Biochemist: A tyrosine, flanked by leucines on a helix, is the only aromatic residue at this site on a thioredoxin family protein from Desulfuromonadia.

The target sequence is: MKQINKDQALAAIRNGEFGEDIIRSAEKVTVILTQSWCPQWHAMQQFVGDILTADVWLLEYDRVDYCDAFREFKETKLRNNQIPYIRYYSDGILVAQSNAVTRELFQLYLEKLP

The starting minibinder, 76 residues long, is: NPYTLEDLERLYEEKREEAEEELSGKARKIALEILEFNRELLIVEYEAGMTTIEGAMDQLENNFEDMKEQLKKKYQ

The predicted pose of the binder on its target:
Amino acid sequence: MKQINKDQALAAIRNGEFGEDIIRSAEKVTVILTQSWCPQWHAMQQFVGDILTADVWLLEYDRVDYCDAFREFKETKLRNNQIPYIRYYSDGILVAQSNAVTRELFQLYLEKLP
Amino acid sequence: NPYTLEDLERLYEEKREEAEEELSGKARKIALEILEFNRELLIVEYEAGMTTIEGAMDQLENNFEDMKEQLKKKYQ
């Protein structure tokens, strides 16, 4: 699992979307935006580390010094006010979004990505 | 009136027609594939009790809008 660093997160805030170094890091990419205390995120942590068919990028934005700026970006520009928040990309195109999902549904999303 | 699966299917058809109208070529082909993908997975989420029909309809519309803007920037 790959971590979104500060430069990457600030670039996303400026540009309105994650950079190609994230969303094209593999043919299939997921981006998980969450907070470290979230029980639904803890449930997903049991299986997201097992994924070998996609790159999984993580930001626990409660743990960074730019938390307020990133949360504002997530809620106003990405238009999602829940956690965890998952973005699914195929060949650099945002294909789907979800909040918390089960292992089976997460795998189905990745399997069915065009 | 509570929303039903028929309302979700009607929204899907509306967005499919919108994609055929506003996009062409490769952008249209990709948009239609993504739209069908979203419809399929949102129905699965609904049947699993993870969303409501209204929630699925909101997500379908939001995903379509985001996807349409991306494809216009990339191919048009």
């Amino acid at each position: 699992m790959k971590q979104i660093n500060k430069d990457q997160a600030l670039a996303a805030i400026r540009n309105g979307e994650f950079g190609e170094d994230i969303i094209r890091s593999a043919e299939k990419v997921t981006v998980i935006l969450t907070q470290s205390w979230c029980p639904q995120w803890h449930a997903m942590q049991q299986f997201v580390g097992d994924i070998l068919t996609a790159d999984v990028w993580l930001l626990e934005y409660d743990r960074v010094d730019y938390c307020d700026a990133f949360r504002e970006f997530k809620e106003t520009k990405l238009r999602n006010n829940q956690i965890p928040y998952i973005r699914y990309y195929s060949d650099g195109i945002l294909v789907a979004q979800s909040n918390a999902v089960t292992r089976e549904l997460f795998q189905l999303y990745l399997e069915k990505l065009p | 009136n509570p929303y039903t699966l028929e309302d979700l299917e009607r929204l899907y058809e509306e967005k499919r027609e919108e994609a055929e109208e506003e996009l062409s070529g490769k952008a249209r082909k990709i948009a239609l594939e993504i739209l069908e993908f979203n419809r399929e997975l949102l129905i699965v989420e609904y049947e699993a009790g993870m969303t409501t029909i209204e929630g699925a309809m909101d997500q379908l519309e939001n995903n379509f809008e985001d996807m349409k803007e991306q494809l216009k920037k990339k191919y048009q």

How do they meet?

Structural biologist: Every structure and outcome here is a computed prediction, not a laboratory measurement. On the binder's second helix, Phe37, Leu41 and Glu45 surround that tyrosine, target Tyr109, while Ile34 rests on target Val95. The third helix follows a target strand, hydrogen bonding to Leu94 and Gln97.

Biochemist: Taking that as the working design, does N62A, in the third helix, favour or disfavour binding?

Structural biologist: It is predicted to do neither. Binder Asn62 only grazes target Arg79, so there seems little to lose when alanine makes no lasting contact. The mutation is dropped.

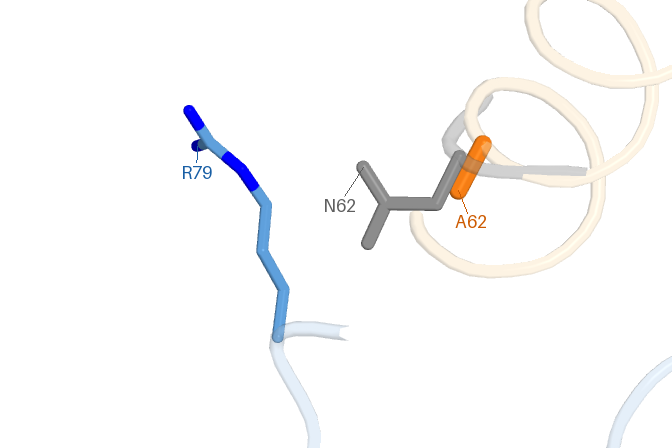
N62A beside target Arg79, with the old side chain gray, the new one orange and target residues blue. These views use one predicted model apiece and draw its polar contacts as dashes; some don't hold up in repeat predictions, and the text doesn't count them.

Biochemist: Does F37I with Q70F weaken binding?

Structural biologist: Yes, in the prediction, so neither stays. Binder Phe37 spans target Val95, Ala96, Tyr109, Lys112, Leu113 and Pro114, whereas the smaller isoleucine reaches just Val95 and Pro114. On the third helix, Phe70 rests on target Ile93 but loses Gln70's hydrogen bond to the Leu94 backbone. Either loss could be responsible.

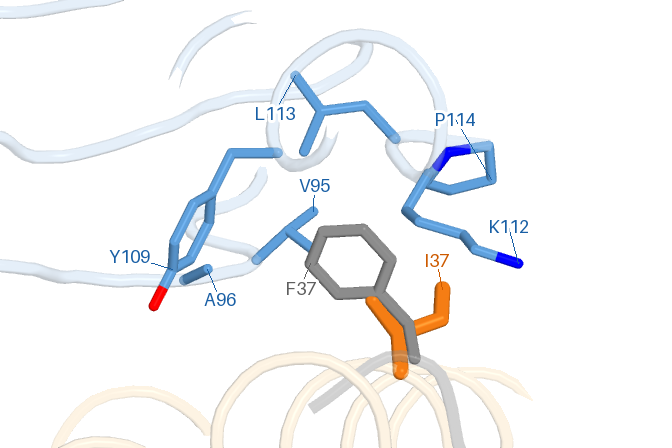
F37I with target Val95, Tyr109, Lys112 and Pro114.

Biochemist: After N62R, does the binder hold the target more or less avidly?

Structural biologist: More avidly, the prediction suggests. Binder Arg62 hydrogen bonds to the backbone of target Arg79. Its length probably lets it reach a loop that asparagine and alanine cannot properly engage. N62R enters the working design.

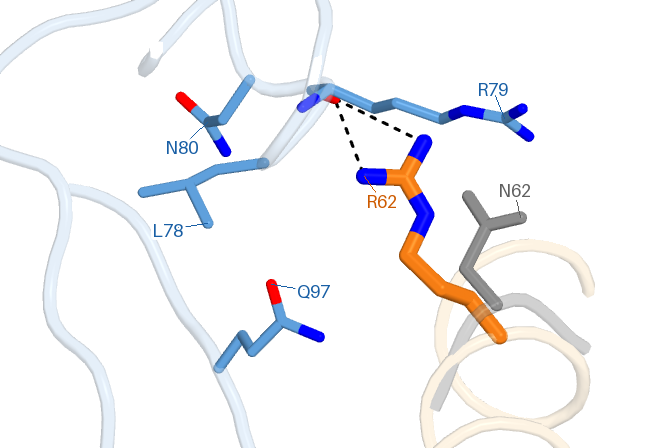
N62R with target Leu78, Arg79, Asn80 and Gln97.

Biochemist: Tell me whether E40S with Q70A favours or disfavours binding.

Structural biologist: The pair disfavours predicted binding and is dropped. On the second helix, serine gives up Glu40's salt bridge to target Lys112. Alanine loses binder Gln70's backbone hydrogen bond and most of its packing against target Ile93 and Leu94. Both shortened side chains lose a polar link, so the blame can't be divided.

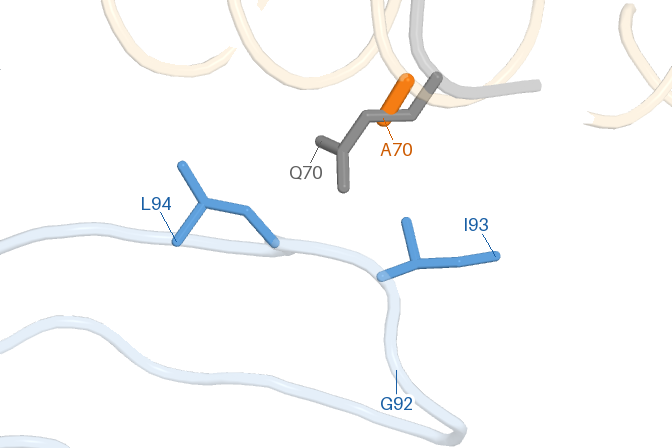
Q70A with target Gly92, Ile93 and Leu94.

Biochemist: Does V44I with E45Q, both on the second helix, weaken binding?

Structural biologist: Yes, it is expected to. Binder Val44 lies against target Leu105 and Leu108, but isoleucine only brushes Leu108. Gln45 preserves the glutamate's packing and its hydrogen bond to target Tyr109. That hints at a poorer fit at 44, though the lost charge at 45 may also count. The working design stands.

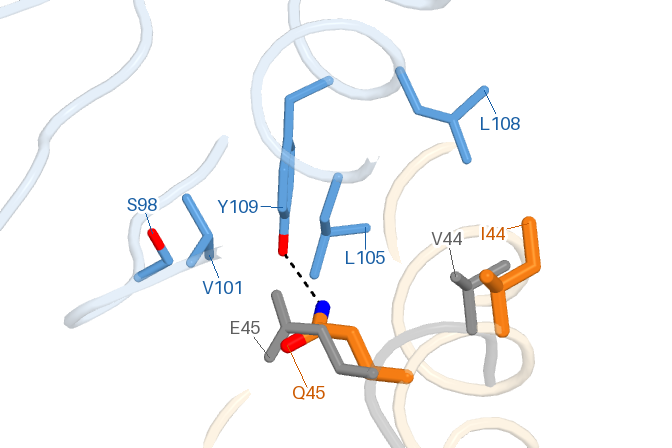
V44I and E45Q with target Leu105, Leu108 and Tyr109.

Biochemist: After E33Q, is binding more or less avid?

Structural biologist: Apparently neither; modelled binding looks unchanged. Binder Glu33, on the second helix, only skims target Pro114, and glutamine finds no steady partner. The charge seems dispensable, and the mutation isn't kept.

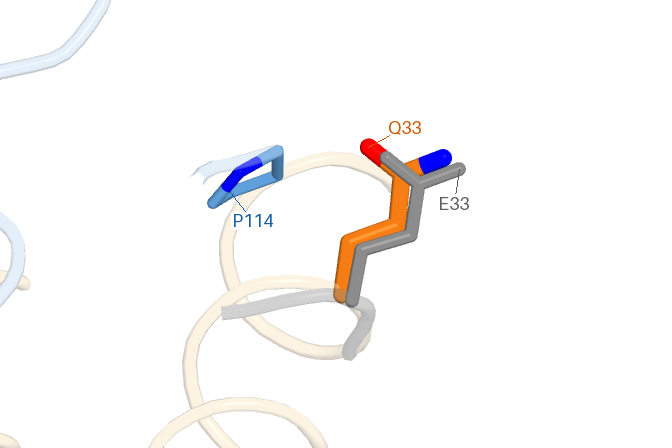
E33Q near target Pro114.

Biochemist: Does N63E favour or disfavour binding?

Structural biologist: It disfavours binding as computed, so Asn63 stays. That third-helix residue sits against target Ala96. Glutamate instead hydrogen bonds to the backbone of target Gln97, as does binder Gln59, while binder Asp66 loses its bond to Gln97. Perhaps another negative charge close to Asp66 unsettles the polar network more than the new bonds repay.

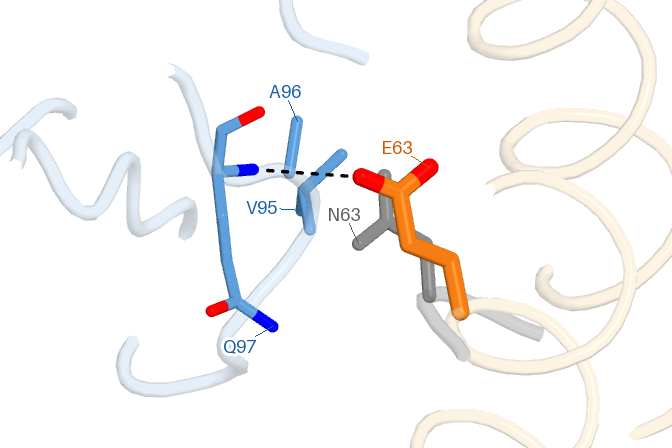
N63E with target Val95, Ala96 and Gln97.

Biochemist: Does E40S with Q70E weaken binding?

Structural biologist: Yes, predicted binding falls, and the mutant is set aside. The salt bridge to target Lys112 disappears again. Binder Glu70 still meets target Ile93 but loses the bond to the Leu94 backbone, plausibly because a carboxylate cannot donate a hydrogen bond as an amide can. Neither mutation is isolated here.

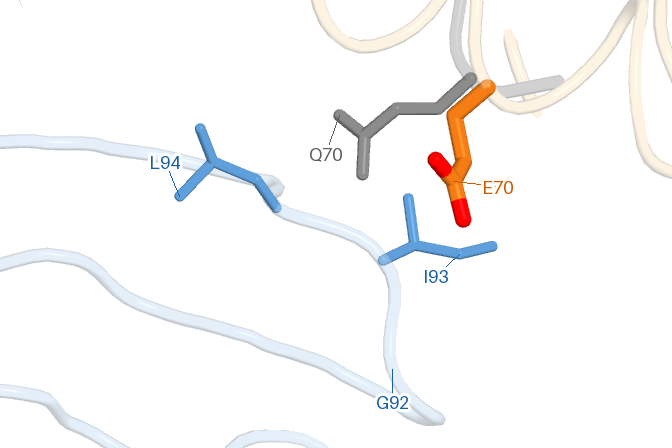
Q70E with target Gly92, Ile93 and Leu94.

Biochemist: After I34R and R62Y together, does it bind more or less avidly?

Structural biologist: Far less avidly, by prediction. Binder Ile34 normally covers target Val95, and Arg62 bonds to the target's Arg79 backbone, but this mutant can't be placed reliably, so it offers no new contacts to interpret. Putting a charge against valine could be costly, as could giving up Arg62. Neither mutation is kept.

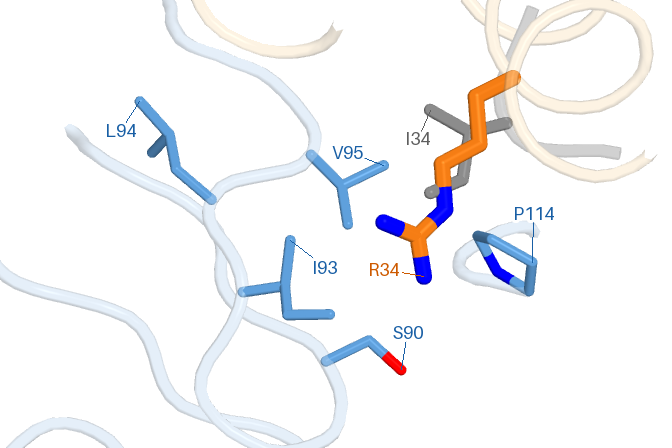
I34R with target Ile93, Val95 and Pro114.

Biochemist: Would you say M67F, in the third helix, favours or disfavours binding?

Structural biologist: It favours predicted binding and joins the working design. Binder Met67 grazes target Leu94, while phenylalanine lightly touches Ile93, Leu94 and Val95. A broad, rigid ring may suit that hydrophobic stretch, but such faint contacts don't fully explain the gain.

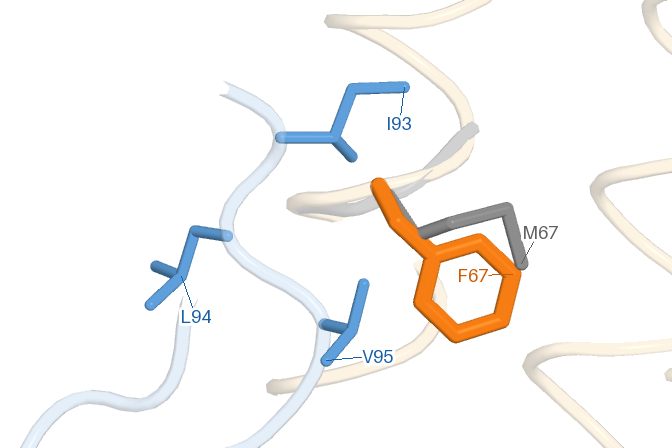
M67F with target Ile93, Leu94 and Val95.

Biochemist: Does I34H weaken binding?

Structural biologist: Yes, severely, according to the prediction. With histidine replacing the isoleucine that lies on target Val95, the binder has no dependable placement. As with the arginine mutant, I infer that this spot tolerates polar side chains poorly. Ile34 stays.

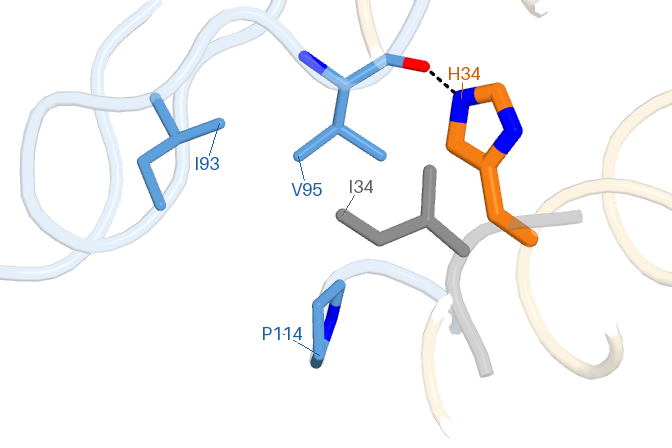
I34H with target Ile93, Val95 and Pro114.

Biochemist: After Q70L, is the target held more or less avidly?

Structural biologist: Much less avidly, as modelled. Leucine only brushes target Ile93 and Leu94, and its side chain cannot hydrogen bond to the Leu94 backbone. Although the target's side chains here are greasy, its backbone apparently needs a polar partner. The working design keeps Gln70.

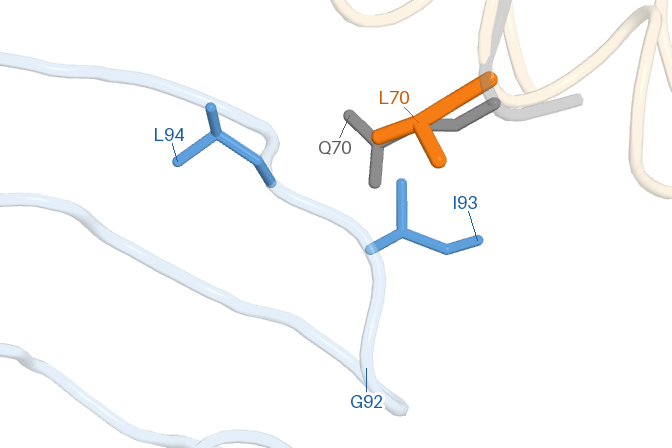
Q70L with target Gly92, Ile93 and Leu94.

Biochemist: Does V44L with K74R favour or disfavour binding?

Structural biologist: It favours binding in the prediction, and both mutations carry forward. On the third helix, Arg74 remains near the like-charged target Arg24, as lysine does, but adds a salt bridge and a backbone hydrogen bond with target Asp91 and leans on Ile93. Binder Leu44 touches target Leu105 and Leu108 more lightly than valine. Arginine's reach and multiple donors look the likelier explanation, but no mutant separates the two.

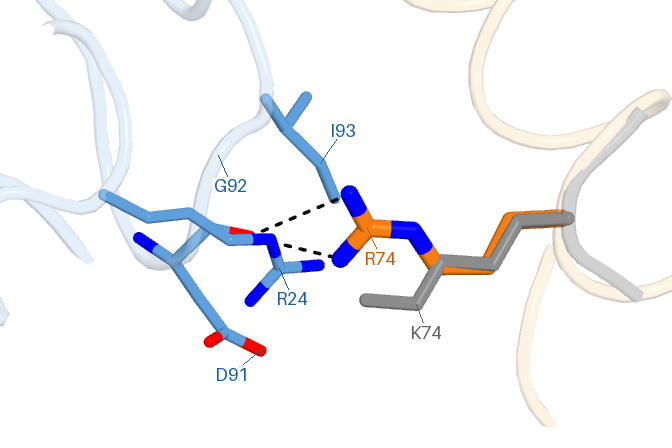
K74R with target Arg24, Asp91 and Ile93.

Biochemist: Does R62N with D66E weaken binding?

Structural biologist: Yes, the computed loss is large, so both are rejected. Binder Asn62 gives up arginine's hold on target Arg79 and merely skims Gln97. Binder Glu66 keeps aspartate's packing on target Leu94 but loses its hydrogen bond to Gln97, perhaps because the extra carbon misplaces the carboxylate. Undoing the earlier gain at 62 probably contributes.

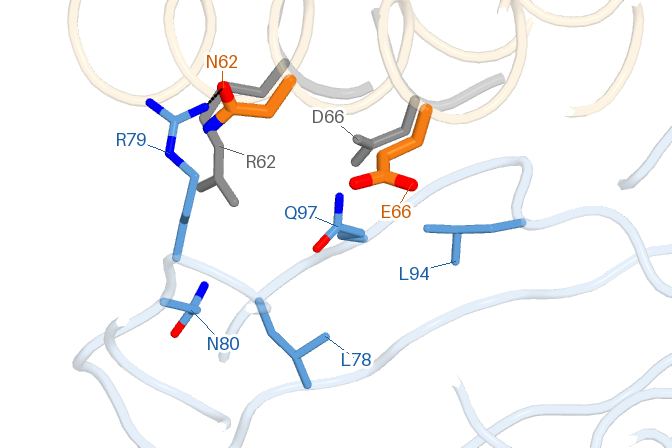
R62N and D66E with target Arg79, Leu94 and Gln97.

Biochemist: After Q70F alone, is binding more or less avid?

Structural biologist: Far less avid, the prediction indicates. Phenylalanine keeps glutamine's contact with target Ile93 but loses Leu94, backbone bond included, and binder Arg74 slips off Ile93. Every replacement for Gln70 loses that bond, which suggests it matters more than hydrophobic bulk. The mutation is discarded.

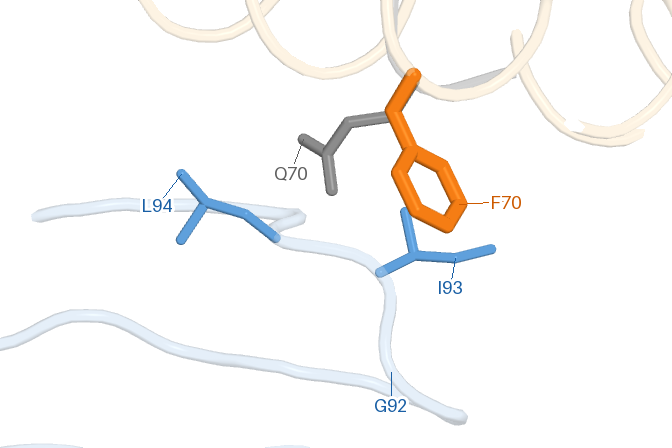
Q70F with target Gly92, Ile93 and Leu94.

Biochemist: Tell me whether F37W with L41I favours or disfavours binding.

Structural biologist: It strongly disfavours modelled binding, and neither is adopted. Binder Trp37 retains phenylalanine's partners, adding target Ala96 and a hydrogen bond to the Lys112 backbone. Binder Ile41, like leucine, meets target Leu108 and Tyr109. Elsewhere, binder Glu40 stops packing against Lys112 and Asn63 loses a bond to target Gln97, but the contacts don't account for so large a drop.

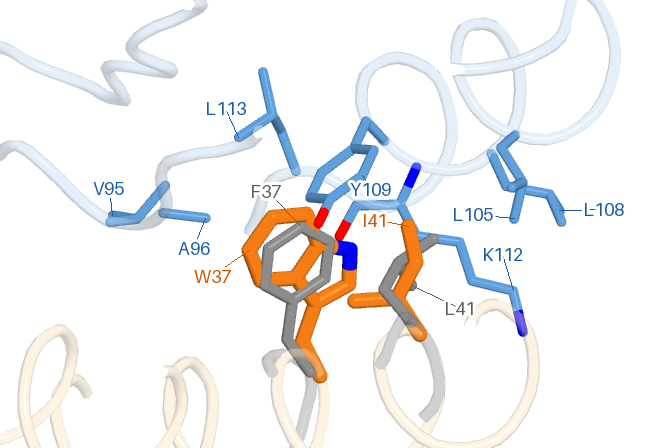
F37W and L41I with target Val95, Leu108, Tyr109 and Lys112.

Biochemist: Does E33K weaken binding?

Structural biologist: No, predicted binding looks unaffected. Lysine grazes target Pro114 just as glutamate does, so position 33 seems too peripheral for even a charge reversal to matter. The working design is unchanged.

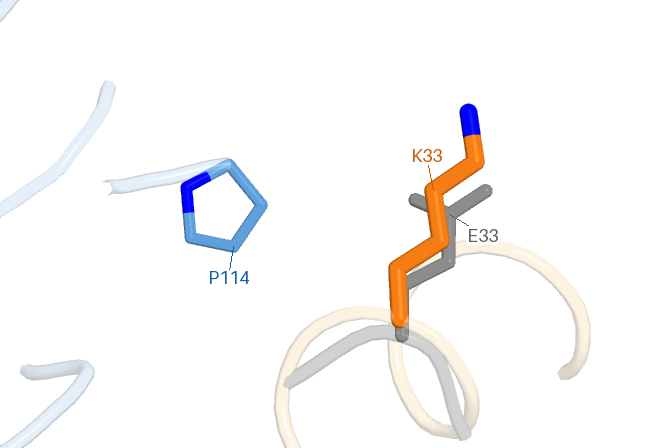
E33K near target Pro114.

Biochemist: After I34V and Q59L, does it bind more or less avidly?

Structural biologist: Less avidly, as computed, so neither stays. Binder Val34 still meets target Val95 and Pro114, and Leu59, on the third helix, still lies against target Gln97. Binder Asn63 trades its bond to Gln97 for backbone bonds to target Val95 and Ala96. Less bulk at 34 or lost polarity at 59 might matter, but the contacts leave the cause open.

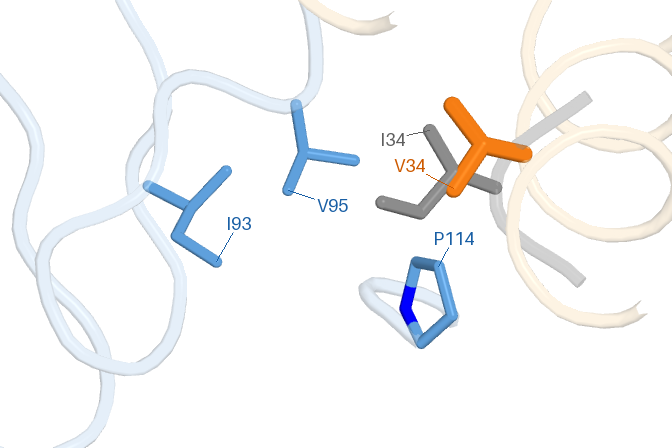
I34V with target Ile93, Val95 and Pro114.

Biochemist: Which design comes out best overall?

Structural biologist: The one carrying V44L, N62R, M67F and K74R. It is predicted to bind far better than the start, with a confidently modelled interface.

Its sequence is: NPYTLEDLERLYEEKREEAEEELSGKARKIALEILEFNRELLILEYEAGMTTIEGAMDQLERNFEDFKEQLKKRYQ

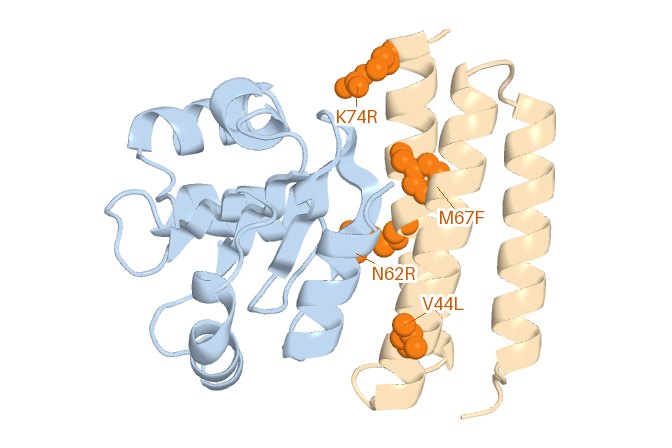
The final complex, with the target pale blue, the binder pale orange and the side chains changed by V44L, N62R, M67F and K74R as orange spheres.

Biochemist: So what does this target want from a binder?

Structural biologist: The predictions favour a hydrophobic face on the second helix: Ile34 on target Val95 and Pro114, Phe37 reaching from Val95 to Tyr109, and Leu41 on target Leu108 and Tyr109. Around that face, binder Asn38 bonds to the Val95 backbone, Glu40 pairs with target Lys112 and Glu45 bonds to Tyr109, though their individual worth is untested.

On the third helix, they favour polar side chains that reach the target's backbone, especially Gln70 to Leu94, along with Arg62 to Arg79 and probably Arg74 to Asp91. Binder Asn63 and Asp66 engage target Gln97, and phenylalanine is preferred to methionine at 67. Charge at binder position 33 seems immaterial.

They argue against replacing Gln70, putting a polar or charged residue at 34, or putting glutamate at 63. On the less certain evidence of paired mutations, they also discourage resizing Phe37, shortening Glu40 or lengthening Asp66.